# Fitting a minibinder to a cyclin-like protein

A phenylalanine on a helix of the cyclin-like protein from Rhizophagus irregularis offered a broad aromatic face to a 91-residue minibinder. Nothing was measured at the bench: structures were modelled, and each effect was judged by computation.

Target sequence: MAAFSANWRFNKADYINNTPSRRDGTSLTEERITRRVGMKFLLNVSWNLNIPQNTIATAATYYHRFFMLRSFKRHHKYEIAGACILLACKTEETMRKISQVSSSCAKFARKDLSPYVKDEGEIEHWSRTIKKKEPMIAATLCFDLAINKPYKVLLDFVKTLKGVEKNVLQNFASHAWAIINDR

Starting binder: SDDDDEGGVVEITEDQRYITLRFLILLYMAIFRKFRRRRGRLSDDERRIFRRVLRYIFRQIQALEDGDPSKLNIRKLAKYLSQLVKILRKN

In silico complex, binder last:
Amino acid sequence: MAAFSANWRFNKADYINNTPSRRDGTSLTEERITRRVGMKFLLNVSWNLNIPQNTIATAATYYHRFFMLRSFKRHHKYEIAGACILLACKTEETMRKISQVSSSCAKFARKDLSPYVKDEGEIEHWSRTIKKKEPMIAATLCFDLAINKPYKVLLDFVKTLKGVEKNVLQNFASHAWAIINDR
Amino acid sequence: SDDDDEGGVVEITEDQRYITLRFLILLYMAIFRKFRRRRGRLSDDERRIFRRVLRYIFRQIQALEDGDPSKLNIRKLAKYLSQLVKILRKN
């Protein structure tokens, strides 16, 4: 109950002005419906797995934030929802195996997809999909940023830059830090 | 000469993709929050600069999402960030 009363809504200006789904041509109405259908799937899967309310709230937050930054045309609502559940389970230390999450996803996806029967092949497909999407979601959400890690995110990126002049790199890093630092 | 070249353009390989994406998203969200907080105090030119930088970063994020190796111009990004820092320091 508390998970559903948590402030899952982002600021209206963020939602209206800047969603990638709107930029990809999805109408506001279509985006709202798609978001709601995916959220219902997320909740059904979570309840089937007996996931605690705090973990469900975290998963829902991940789902909403992800689709503030990515398009529903490029990322399937159910696949992202399932991966958000697994990621939230890891964040909140709610022990659930990927196979359990995948089985529950396969069960509830049938309502919107082919009537084909869930089987071990379908569960394995879900497991591969969730495993592939989870790191991408974590990166998208700046997952490491919630703890004192924005400096690490900057440094990890700077370390990947080869062939850039040292003064250009130092200038870049200094300005990036000035912006990223929470002031 | 090397000073005139675009020596700041780097290719982002597949193994660097998530590291780069995390950083660009962090940067995008930080700029967006600062823009939102200051919108009413910014001149039209300053708001145009913020929107231009946000649009540029968003396109780089989308390119990385499309799965191909992407090129990222660090010198251009550094110039944009320098402009934003100057605007932010005024306030």

That phenylalanine, target F157, formed a hydrophobic patch with F172, I179 and I180, covered chiefly by the binder's first and third helices. Each candidate was compared with the template, the best design so far. Swaps always refer to the binder, and their contact partners to the target.

## The aromatic patch and its rim

Y18R+Q62M+S82K left predicted binding unchanged. In the first helix, Y18 had rested on P135 and A139, whereas arginine only grazed N18 and M68 in a shifted pose. M62 reached H64, and K82 lay against H175 as serine had. The starting design remained the template.

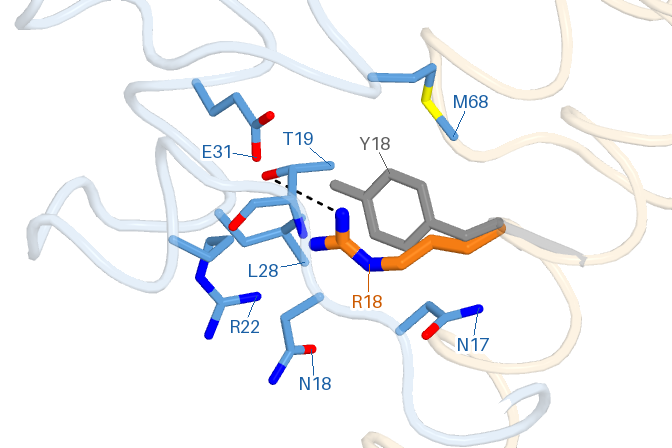
Y18R near target N18 and M68, with the old side chain gray, the new one orange and target residues blue. In every panel, a dashed line is a polar contact in that particular model; some don't hold up in repeat predictions, and the text doesn't count them.

With I19V+F23Y+A78T, predicted affinity fell sharply. V19 kept the isoleucine's partners, and T78 added N171 to F172. Y23 stayed against L154, F157 and F172 but traded A176 and I180 for V153 as the pose moved. A hydroxyl may sit poorly among such nonpolar neighbours, though no swap was isolated.

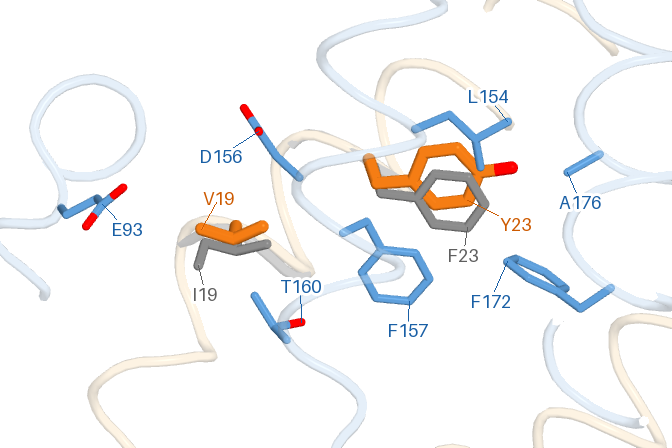
F23Y and I19V among target L154, F157, T160 and F172.

Y18R alone was predicted to be tolerated, and the template stood. The arginine found no steady partner, and the binder shifted, losing salt bridges to target R70 and R74. The tyrosine's packing on P135 and A139 was apparently dispensable.

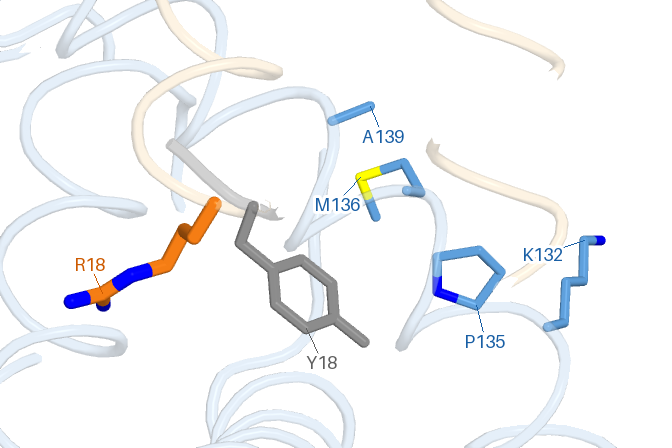
Y18R near target P135 and A139.

Q16T+Y18R+A30L improved predicted binding and became the template. T16 still touched T160 without the glutamine's backbone hydrogen bond, and L30 kept I180 but left I179. R18 now hydrogen-bonded to the backbone of Y15, while the pose shifted to bring binder I25 onto R65 and binder Y28 onto T61. Since Y18R alone had been neutral, the gain probably needed at least one companion swap.

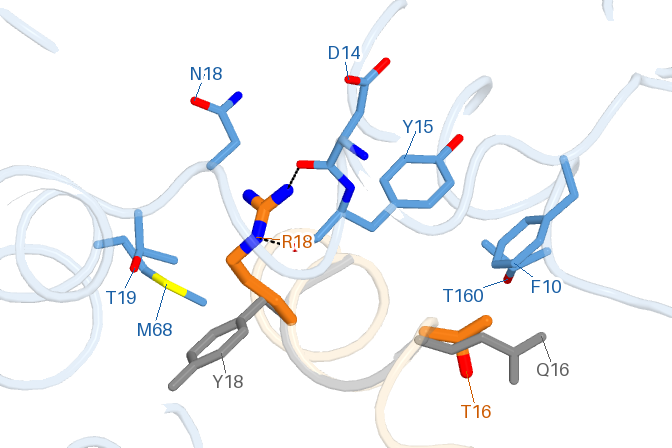
Y18R and Q16T with target Y15, N18, T19 and T160.

## The first helix and its flanks

R22E was expected to reduce affinity. The arginine, midway along the first helix, had packed on M68 and V153; glutamate kept V153 and formed a salt bridge with R65. Lost packing, including that of binder L26 on P150, may have outweighed the new charge pair.

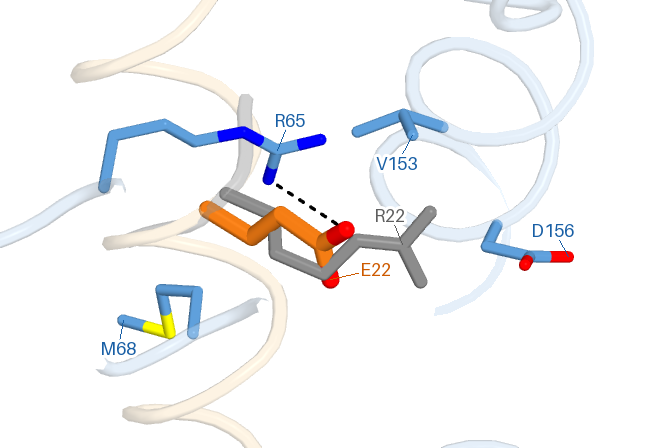
R22E among target R65, M68, V153 and D156.

Predicted affinity fell with T20L+Q62W+S82N. L20 added T160 to its F157 contact, and W62, in the second helix, covered M39 and L43 where glutamine had only brushed M39. N82 lacked the serine's hydrogen bond to H175, and binder I19 left F157. These losses may have cancelled the added hydrophobic cover.

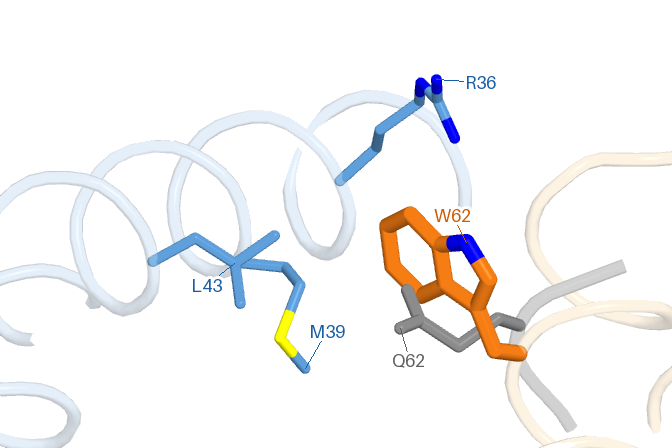
Q62W beside target R36, M39 and L43.

E14S+R37L+L84Y made no difference to predicted binding and was not retained. The loop residue E14 had had little contact to lose, while L37 gave up a hydrogen bond to the backbone of R183. Y84 leaned more fully on I179 than leucine had, suggesting a trade of peripheral contacts as the pose shifted.

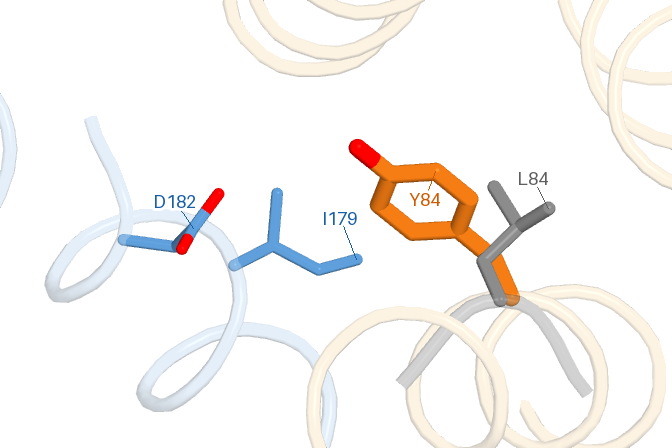
L84Y beside target I179 and D182.

I19L+I25V+L30E was predicted to be damaging. L19 kept D156 and F157 but lost Y15 and T160, the shorter V25 no longer reached H64 or R65, and E30 scarcely met I180. All three thinned the packing of the first helix, so any could have contributed.

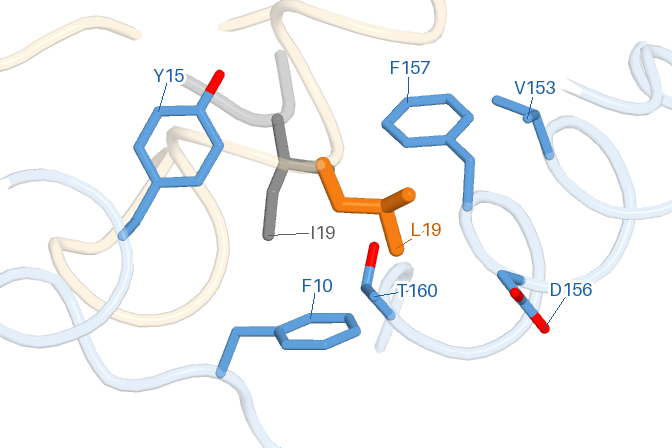
I19L among target Y15, D156, F157 and T160.

Predicted binding was unchanged by E65K, which was left behind. The glutamate, in the second helix, had lain against R35 and H64; lysine had no stable partner. The binder settled differently, with its F23 regaining A176, which may have compensated.

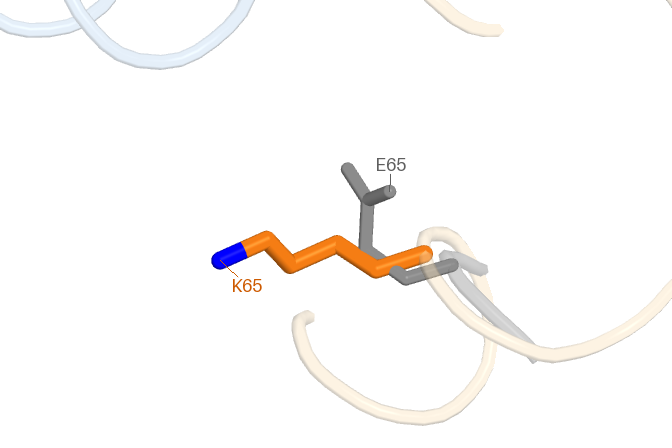
E65K, with no target residue close enough to be drawn.

## The middle of the first helix

R22E+F32Q+S82K was expected to enhance affinity and became the template. E22 again formed a salt bridge with R65, this time keeping both M68 and V153. Q32 hydrogen-bonded to E92, a carboxylate against which phenylalanine had merely packed, and K82 kept H175 without the serine's hydrogen bond. Given the predicted cost of R22E alone, its companions probably supplied the gain or changed its setting.

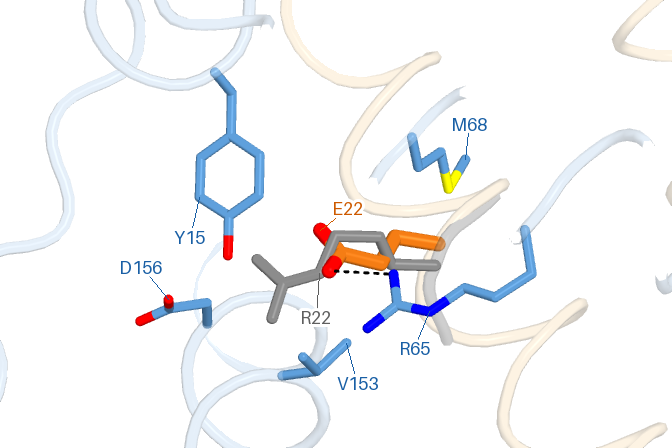
R22E with target Y15, R65, M68 and V153.

L26F reduced predicted binding. The leucine had touched R65, P150 and V153; the ring kept the last two but left R65 for L145 and I180. Binder E22 also lost its salt bridge to R65, so the rigid bulk probably disturbed the neighbouring turn of helix.

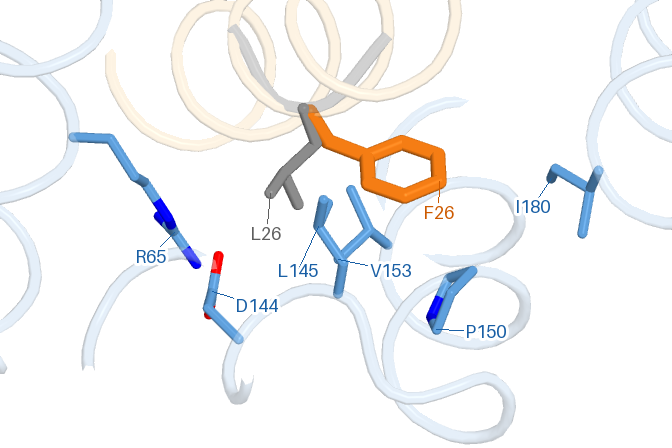
L26F among target R65, L145, P150, V153 and I180.

Predicted affinity dropped steeply with E22A+R75M+K82E. Alanine lost R65 and M68 and hardly reached V153. In the third helix, M75 kept V168 but could not pair with E165, while E82 stayed on H175. Removing charge pairs on both helices plausibly contributed.

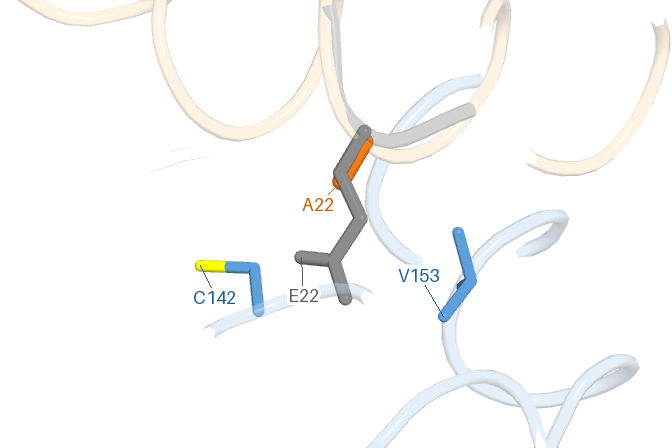
E22A near target C142 and V153.

G7I+F23H+I25Y was predicted to be severely damaging. Position 7, in a loop, remained marginal. H23 kept L154, F157 and F172 but lost V153, and Y25 kept T61 and H64 but lost R65 and M68. As with F23Y, a more polar ring in the hydrophobic patch was a likely, though unisolated, cause.

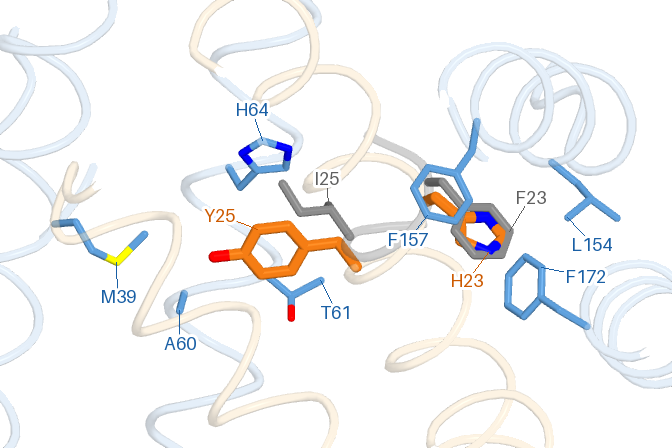
F23H and I25Y with target T61, H64, L154, F157 and F172.

D15E+I19T+E22Q lowered predicted affinity. The longer E15 lost the aspartate's salt bridge to K12, T19 exchanged Y15 and V153 for T160, and neutral Q22 retained only M68. These seemingly conservative swaps may have sacrificed both charge pairing and hydrophobic fit.

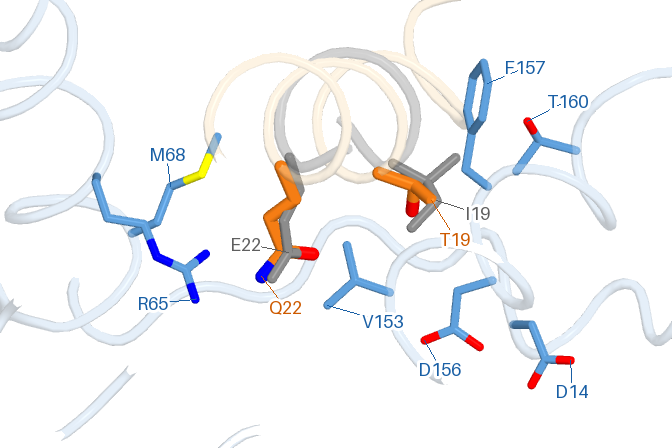
I19T and E22Q among target R65, M68, V153 and F157.

L26R was predicted to be advantageous and became the template. Arginine preserved the leucine's packing on R65, P150 and V153 and added a hydrogen bond to the backbone of N148. Its flexible stem could apparently fit where phenylalanine had not, and its polar tip seemed to outweigh any repulsion from target R65.

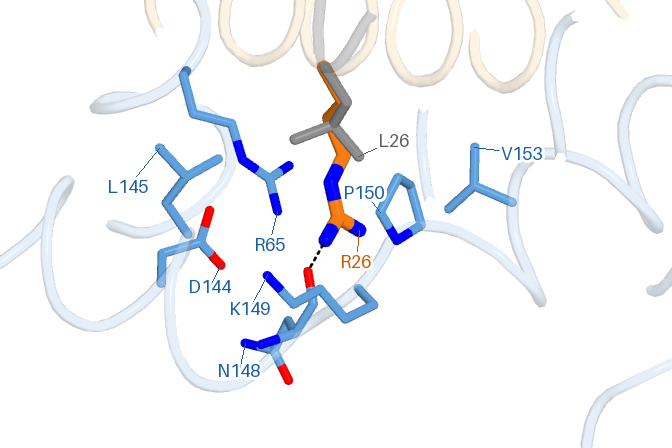
R26 of the L26R swap among target R65, N148, P150 and V153.

## The surface around target A57 and T61

M29Y+Q32Y+E65Y greatly reduced predicted binding. Y32 kept a hydrogen bond to E92 and added one to N54. However, Y29 held T61 while abandoning the methionine's Y62, R65 and L141 for L145, and Y65 reached M39 but lost the salt bridge to R35. Methionine's flexibility may have suited this surface better than a ring.

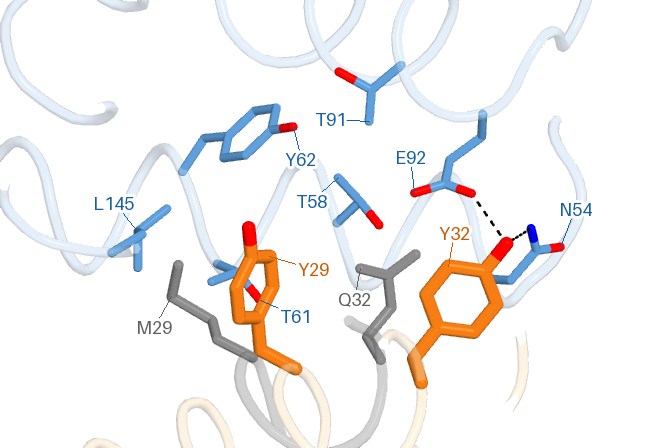
M29Y and Q32Y with target N54, T61, Y62, E92 and L145.

F58L+L84Q+L88M was also expected to reduce affinity substantially. In the second helix, L58 kept A57 but lost the phenylalanine's contact with A60, and binder Y28 left A57. Q84 and M88 both packed on I179. These modest changes did not readily explain so large a fall.

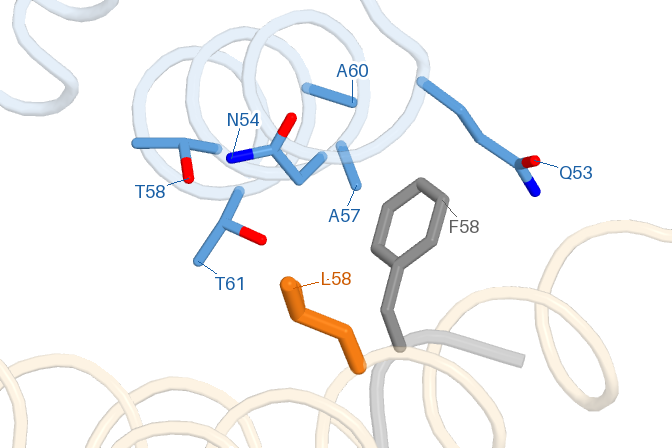
F58L beside target A57, A60 and T61.

## What the target asked of a binder

The best design carried Q16T+Y18R+R22E+L26R+A30L+F32Q+S82K. Its predicted binding was greatly improved over the start, and its interface was modelled with confidence.

Final binder: SDDDDEGGVVEITEDTRRITLEFLIRLYMLIQRKFRRRRGRLSDDERRIFRRVLRYIFRQIQALEDGDPSKLNIRKLAKYLKQLVKILRKN

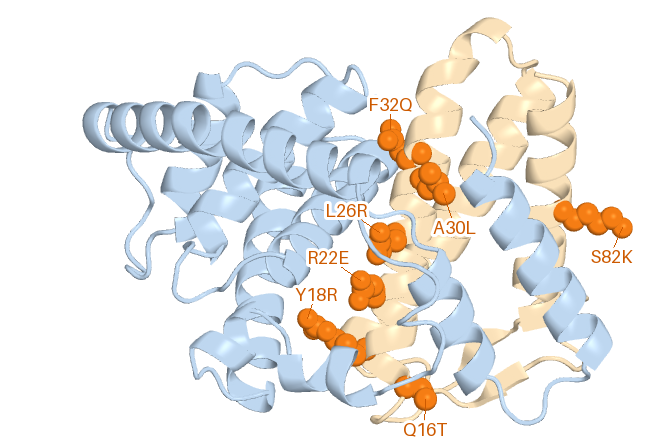
The final complex, with the target pale blue, the binder pale orange and side chains that differ from the start as orange spheres.

The predictions favored a nonpolar core, with binder I19, F23, I74 and L81 covering the patch around target F157 and F172, and binder I25 and M29 lying along target T61 and R65. At binder position 26 they favored a long, flexible side chain that could pack on target P150 and donate a hydrogen bond to the backbone of N148, the only gain traced to a single swap.

Around that core they favored polar partners, on evidence from combined swaps: binder R18 at the backbone of target Y15, binder Q32 at target E92, and binder E22 at target R65, although that glutamate was unfavorable when introduced alone. The predictions argued against phenylalanine at binder position 26 and, less certainly, against polar rings at 23, tyrosine at 25 or 29, and shorter side chains at 19 or 25.